The target is a HEPN domain-containing protein from Bacteroidota, and the sequence shown may be just one domain of it.

Target sequence: MTDDYREYIGQWFEKADHDIIAAKSLIEIRPLILDVACFHCQQAVEKYLKAFLVYKEVDFEKTHNIRLLQNKCAAMDADFSQLDFKNLNTFAVDARYPDFISPSVEEAKEYLIIAEKIKELVISKVKLA

The site is mostly helical. It includes the target's aromatic Y8 and W12, a polar stretch around K15, H18 and K47, a largely hydrophobic patch running from I29 to F39, and a loop carrying K62 and H64. The binder is a 63-residue minibinder that faces this site with its second and third helices.

Starting design: SRFEEILAALSPEDRETLLSTREVMDGAVARMRARGVSPERVRAYAEYVREQLQDDYELWLAR

Co-folded model of the target and the binder:
């Protein structure tokens, strides 16, 4: 793997981690804006899964569909097959519509935990040294 | 203008994906303001998401 390709993967990690940081900050903001926090949880998961596929040199669609990305990751490493994102993807797809229902605090914290689990899984599988 | 350059370089399907993400982010900024989040935080967030969107698609173009 070339140094440029390694740096490219690292940029995906950096941007995904910015979304985790944003979600953590947004959960603490008052008044509560938990749909926005969960949107960044979804973005973090999406970008970490894409970073893994880039690392494996697997092509993928420019999509928000984290289930599709998960299926591609699971084809390369079965540890991805057991991930449960619950309704996380709705925050990137349906949240633009006015009748979208905001999550509870408990749900938002759960989605942040999910995003951090995906981060840890991907980091454990990707060797950037 | 950089964002508009990125849009022009994308296929119709990829453009739709980018624009739908932008729509969610713009809505998020509007909801933060409507709920009374301080103007300083709203501005900081809006600036952050604009940069993130451009950076995300630049990573795709480099691929």

All structures and binding outcomes here are computed predictions, and none has been measured. Each trial makes one or more swaps in the parent sequence, meaning the best design so far. Swaps always refer to binder residues.

## Trial 1: T21D

The binder's T21, in helix 2, rests against the target's F39 and H64 and hydrogen-bonds to H64. Is the T21D variant predicted to be a poorer binder than the starting design?

Result: No, it is predicted to be a far better binder, and T21D is carried forward. D21 keeps the bond to H64 but leaves F39, while the binder's Y57 gains contact with the target's K62. A carboxylate may be a better partner for the histidine, though the contacts alone do not explain so large a gain.

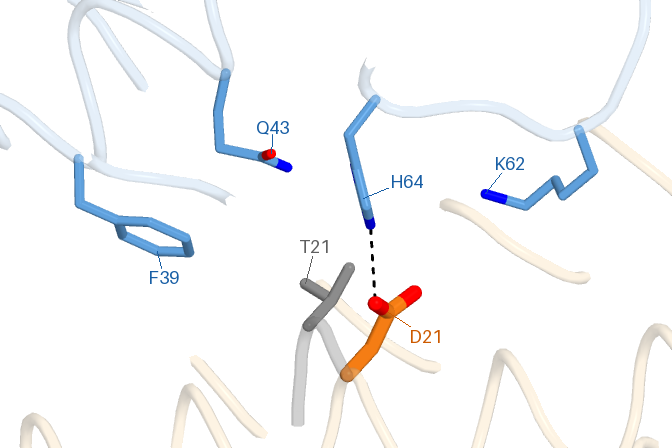
T21D near the target's F39, Q43, K62 and H64, with the old side chain gray, the new one orange and target residues blue. Each close-up shows one of several predicted models, with close polar atoms joined by dashes; the discussion ignores those that don't recur across predictions.

## Trial 2: A62P

A62, at the end of helix 3, touches the target's Y8. Is the A62P variant expected to be a stronger binder?

Result: No, it is expected to be much weaker, and the parent sequence stays. P62 has no lasting target contact, and the binder's R63 loses its salt bridge to the target's D59. Proline cannot donate a backbone hydrogen bond, so it probably distorts the helix end.

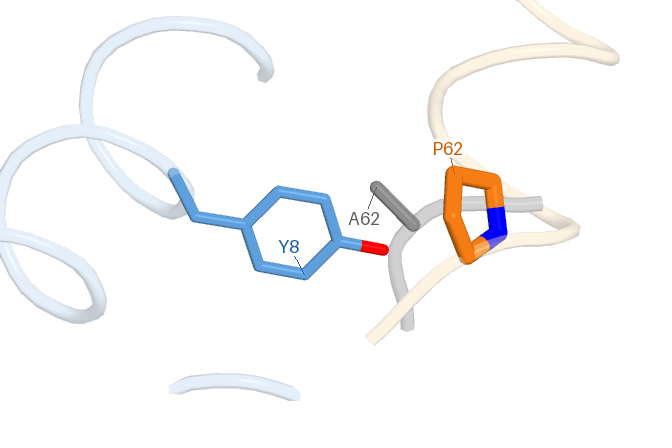
A62P beside the target's Y8.

## Trial 3: Q52V/Y57F

In helix 3, Q52 only grazes the target's K15, H18, D19 and K47, and Y57 leans on its K62. Does the Q52V/Y57F variant still hold onto the target as well in the model?

Result: No, its predicted hold is far weaker, and both swaps are dropped. The model cannot place this binder reliably. Valine may be a poor fit among polar neighbors, or the tyrosine hydroxyl may matter, but the trial cannot separate the two.

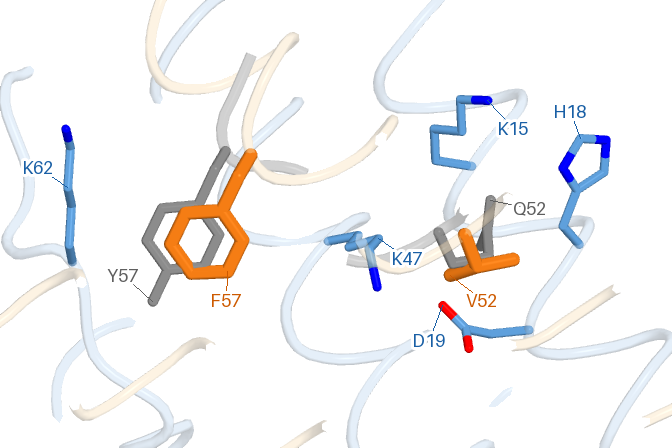
Q52V/Y57F with the target's K15, H18, D19, K47 and K62.

## Trial 4: L59A

L59, in helix 3, nestles against the target's Y8, Q11, W12 and K15, and its backbone hydrogen-bonds to Y8. Does L59A leave predicted binding intact?

Result: No, it severely impairs predicted binding and is discarded. No dependable bound arrangement emerges. Alanine is probably too small to cover the aromatic surface that leucine buries.

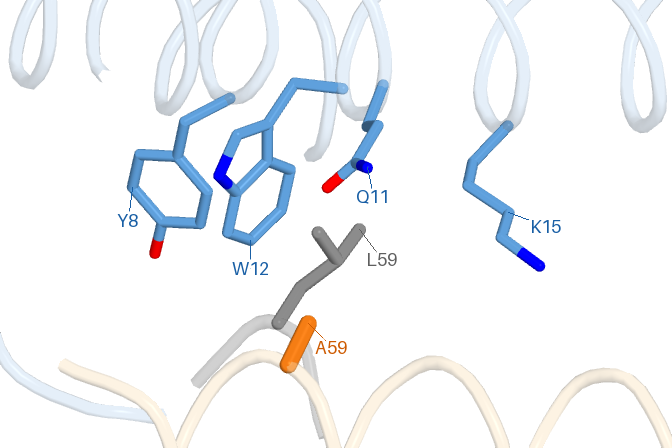
L59A with the target's Y8, Q11, W12 and K15.

## Trial 5: Q52E

The binder's Q52 sits at the edge of contact with the target's K15, H18, D19 and K47. Is the Q52E variant modelled as a poorer binder than the parent sequence?

Result: No, it is modelled as a better binder, and Q52E is kept. E52 forms a salt bridge with K15 and both touches and hydrogen-bonds to H18. Glutamate is nearly the same shape as glutamine, so the gain likely comes from placing a negative charge beside these residues.

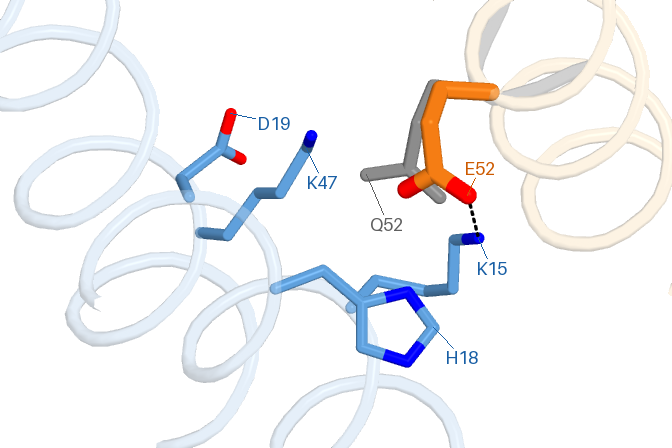
Q52E with the target's K15, H18, D19 and K47.

## Trial 6: R31Y/E52D

R31, in helix 2, forms a salt bridge with the target's D35, while E52 engages its K15 and H18. Is the R31Y/E52D variant a stronger binder by prediction?

Result: No, it is predicted to be far weaker, so neither swap stays. Its position on the target is uncertain. Tyrosine cannot replace arginine's charge, and aspartate may be too short to reach glutamate's partners. Either could account for the loss.

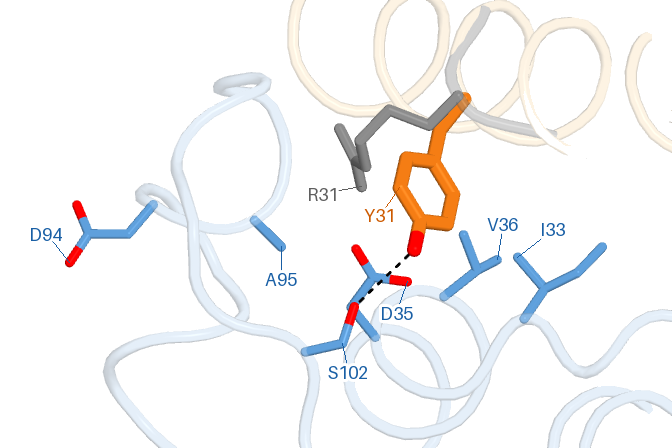
R31Y with nearby target residues, including I33, D35, V36 and A95.

## Trial 7: R41F/L59V

In helix 3, R41 touches the target's I29, and L59 lies against its Y8, Q11 and W12. Is the R41F/L59V variant expected to hold onto the target as well as before?

Result: No, it is expected to hold on less well and is set aside. F41 reaches the target's L26 as well as I29. V59 keeps leucine's neighbors but lacks the backbone bond to Y8, and the binder's A62 also loses touch with Y8. The smaller valine may seat this end less snugly, although R41F could contribute.

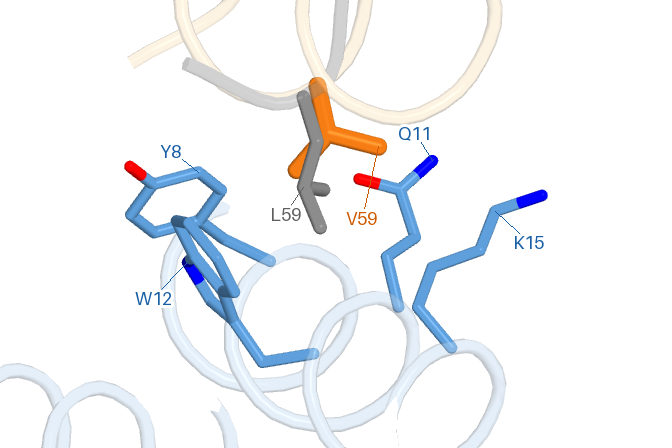
L59V with the target's Y8, Q11, W12 and K15.

## Trial 8: E52N

The binder's E52 pairs with the target's K15 and hydrogen-bonds to its H18. Does E52N leave binding intact in the model?

Result: No, modelled binding falls sharply, and E52 stays. N52 loses both interactions and merely brushes the target's K15, D19 and K47. Asparagine is shorter and uncharged, which suggests that this position benefits from glutamate's charge and perhaps its reach.

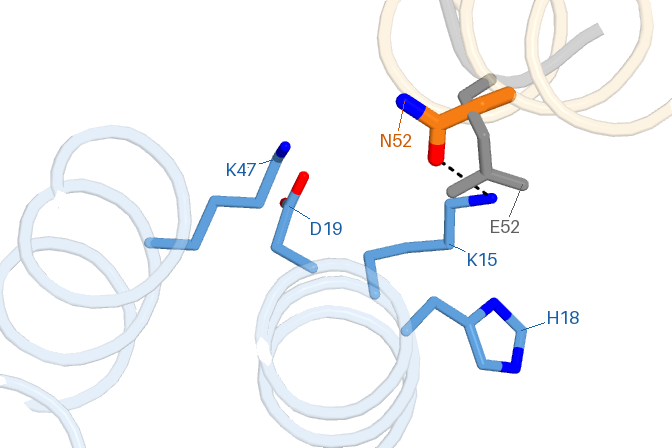
E52N with the target's K15, H18, D19 and K47.

## Trial 9: V37S

V37, in the loop between helices 2 and 3, contacts the target's I29, P31 and I33. Is the V37S variant predicted to be a poorer binder than the parent sequence?

Result: Yes, a much poorer one by prediction, and it is not kept. S37 makes only faint contact with P31, and the binder's Y45 loses its packing against the target's H40. A small polar side chain probably leaves this hydrophobic patch uncovered.

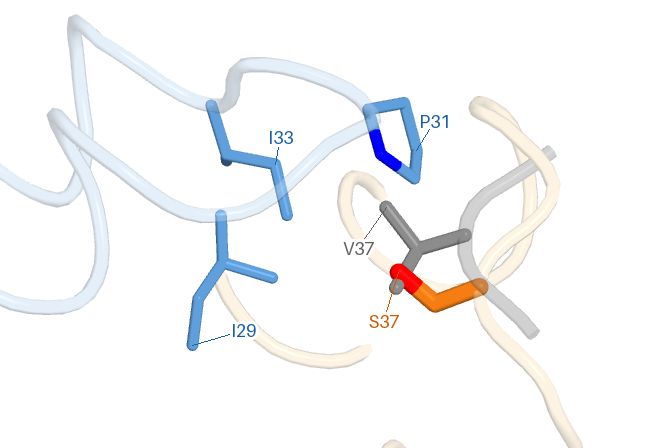
V37S with the target's I29, P31 and I33.

## Trial 10: L59I

The binder's L59 sits against the target's Y8, Q11 and W12, with a backbone bond to Y8. Is the L59I variant computed to be a stronger binder?

Result: No, it is computed to bind about as well, so the parent sequence keeps leucine. I59 preserves those contacts and adds the target's K15, while the binder's A62 slips off Y8. An aliphatic side chain of the same size seems able to do the same job.

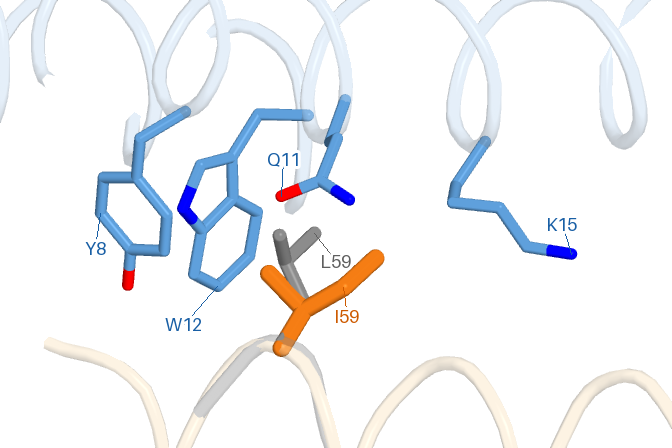
L59I with the target's Y8, Q11, W12 and K15.

## Trial 11: L59E

L59 covers the target's Y8, Q11 and W12, not far from its K15. Does the L59E variant still hold onto the target as well, according to the prediction?

Result: No, the predicted hold is much weaker, and the swap is dropped. The model settles on no trustworthy placement. Burying a charge against aromatic rings probably costs more than the nearby lysine can repay.

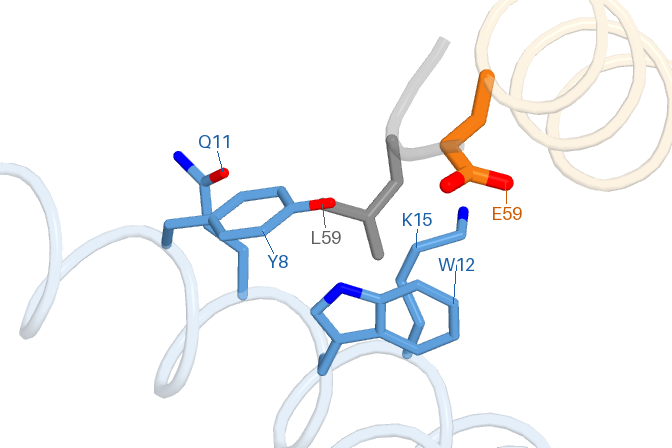
L59E with the target's Y8, Q11, W12 and K15.

## Trial 12: Y48H/L59Y

Y48, in helix 3, touches the target's A22 and hydrogen-bonds to the backbone of its H18. L59 contacts the target's Y8, Q11 and W12. Does Y48H/L59Y leave predicted binding intact?

Result: No, it greatly impairs predicted binding, and both swaps are discarded. The bound geometry is too uncertain to interpret. Histidine may fall short of the contacts at 48, or tyrosine may crowd the site at 59.

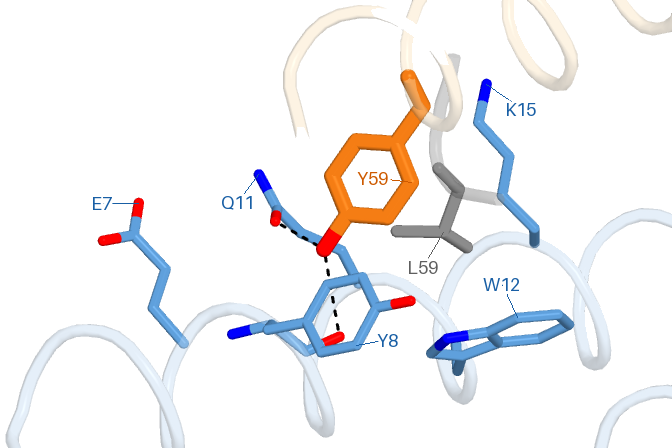
L59Y with the target's E7, Y8, Q11, W12 and K15.

## Trial 13: E52Q/D56R

E52 engages the target's K15 and H18, and D56, a turn further along helix 3, forms a salt bridge with its K47. Is the E52Q/D56R variant expected to be a poorer binder?

Result: Yes, it is expected to be far poorer, and the parent sequence stands. No convincing complex is predicted. E52Q undoes the helpful swap of trial 5, and D56R likely adds repulsion from the target's lysines, though its share is not isolated.

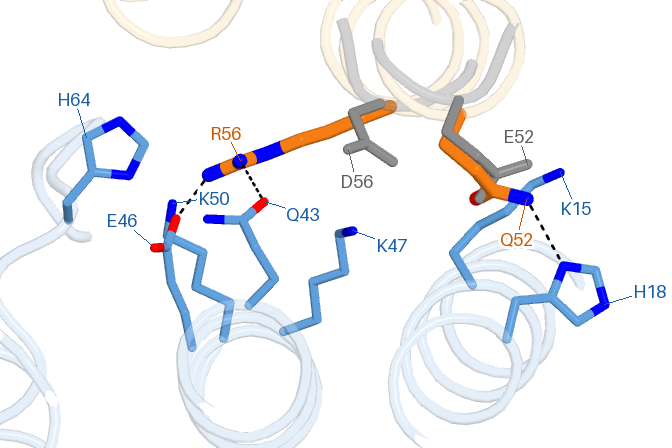
E52Q/D56R with nearby target residues, including K15, H18, K47 and K50.

## Trial 14: T17S/D55E

T17, in helix 2, now scarcely reaches the target's K62. D55, in helix 3, lies against the target's K15 and forms a salt bridge with it. Is the T17S/D55E variant predicted to be a stronger binder?

Result: Yes, it is predicted to be stronger, and both swaps are carried forward. S17 and E55 make the same contacts as their predecessors, but the binder's D56 gains a salt bridge to K15. The acids may now fit better around that lysine, though neither swap can be credited alone.

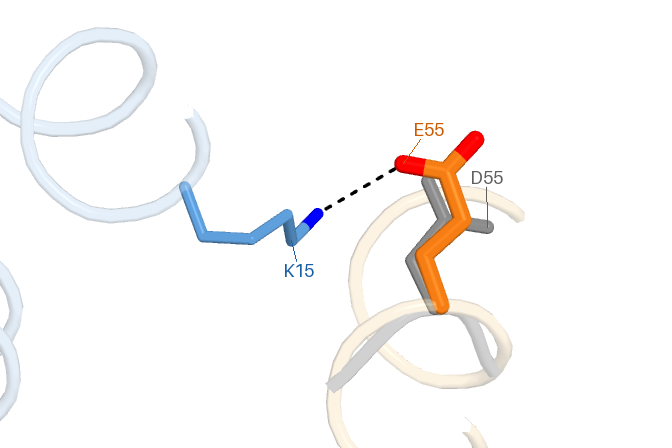
D55E beside the target's K15.

## Trial 15: L59E

In the updated parent sequence, L59 still contacts the target's Y8, Q11 and W12 and bonds to Y8 through its backbone. Is the L59E variant modelled to hold onto the target as well as this parent does?

Result: No, its modelled hold is far weaker, and leucine remains. As in trial 11, the binder cannot be placed with confidence, which supports the inference that this spot needs a nonpolar side chain.

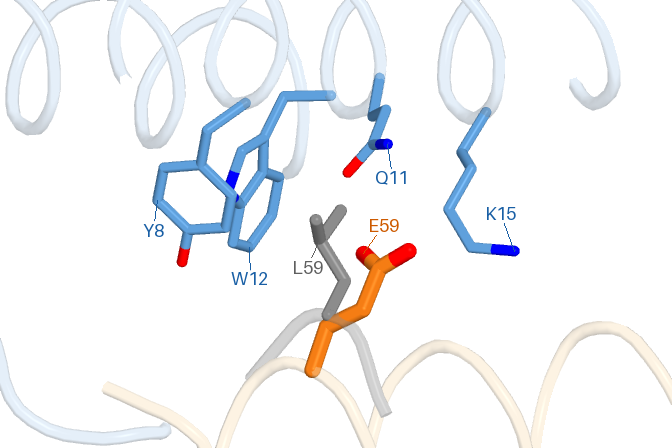
L59E with the target's Y8, Q11, W12 and K15.

## Trial 16: A28Q/Y48W/Q54L

A28, in helix 2, touches the target's V36. Y48 meets the target's A22 and bonds to the backbone of its H18, while Q54, in helix 3, has no consistent target contact. Does A28Q/Y48W/Q54L leave predicted binding intact?

Result: Yes, and it improves the prediction, so all three swaps are kept. Q28 spans the target's V36 and F39. W48 gives up the hydrogen bond but lies against H18, A22 and H40, and L54 stays clear of the target. Broader packing is a plausible cause, but no single swap is isolated.

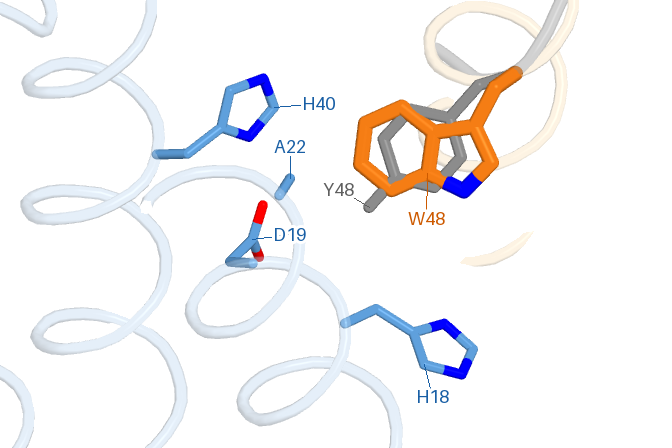
Y48W with the target's H18, D19, A22 and H40.

## Trial 17: D21P

The binder's D21 hydrogen-bonds to the target's H64. Is the D21P variant predicted to be a poorer binder than the parent sequence?

Result: Yes, it is predicted to be far poorer, and D21 stays. P21 makes no stable target contact, and the binder's M25, M32 and V37 lose contact with the target's F39, V36 and I29, respectively. Proline removes the hydrogen bond and probably bends helix 2.

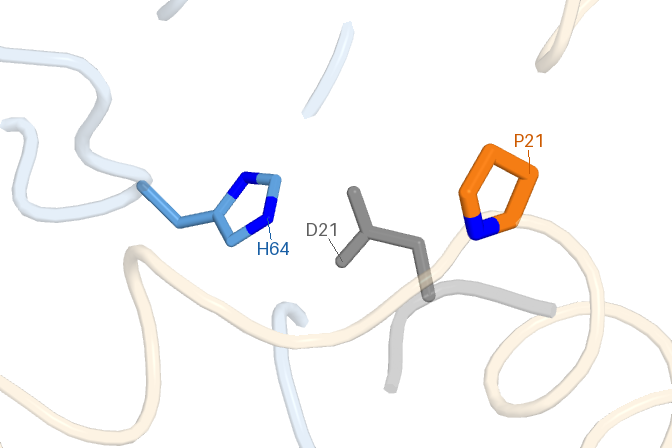
D21P beside the target's H64.

## The best design

The best design comes from trial 16 and carries T17S/T21D/A28Q/Y48W/Q52E/Q54L/D55E. It is predicted to bind far better than the starting design, and its interface is modelled with confidence.

Final sequence: SRFEEILAALSPEDRESLLSDREVMDGQVARMRARGVSPERVRAYAEWVREELLEDYELWLAR

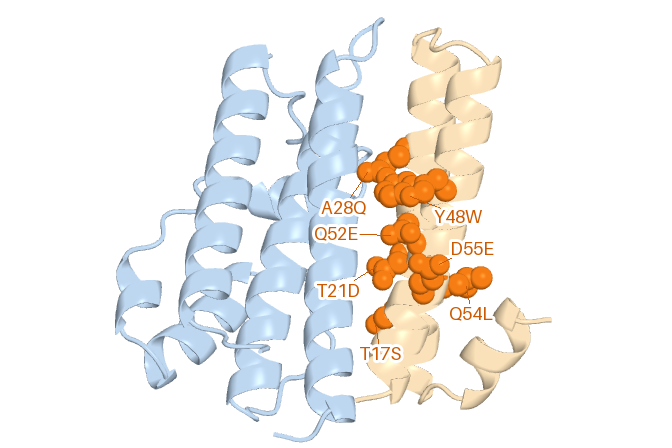
The final complex, with the target pale blue, the binder pale orange and side chains that differ from the start as orange spheres.

## What this target wants

The predictions favor acidic side chains facing the target's histidines and lysines: aspartate at binder position 21 for H64, and glutamate at 52 for K15 and H18. The binder's E55 and D56 complete the cluster around the target's K15 and K47, while its R31 and R35 pair with the target's D35.

They also favor well-fitted nonpolar contacts. Binder position 59 suits leucine or isoleucine against the target's Y8 and W12, and position 37 prefers valine to serine beside the target's I29. The binder's V24, M25, Q28, M32, Y45 and W48 cover the surface around the target's A22, V36, F39 and H40, though none of them is tested alone.

The predictions argue against proline at binder positions 21 and 62, alanine or glutamate at 59, a neutral amide at 52, and serine at 37. Arginine at 56, tyrosine at 31 and aspartate at 52 also call for caution, but that evidence comes only from combined swaps.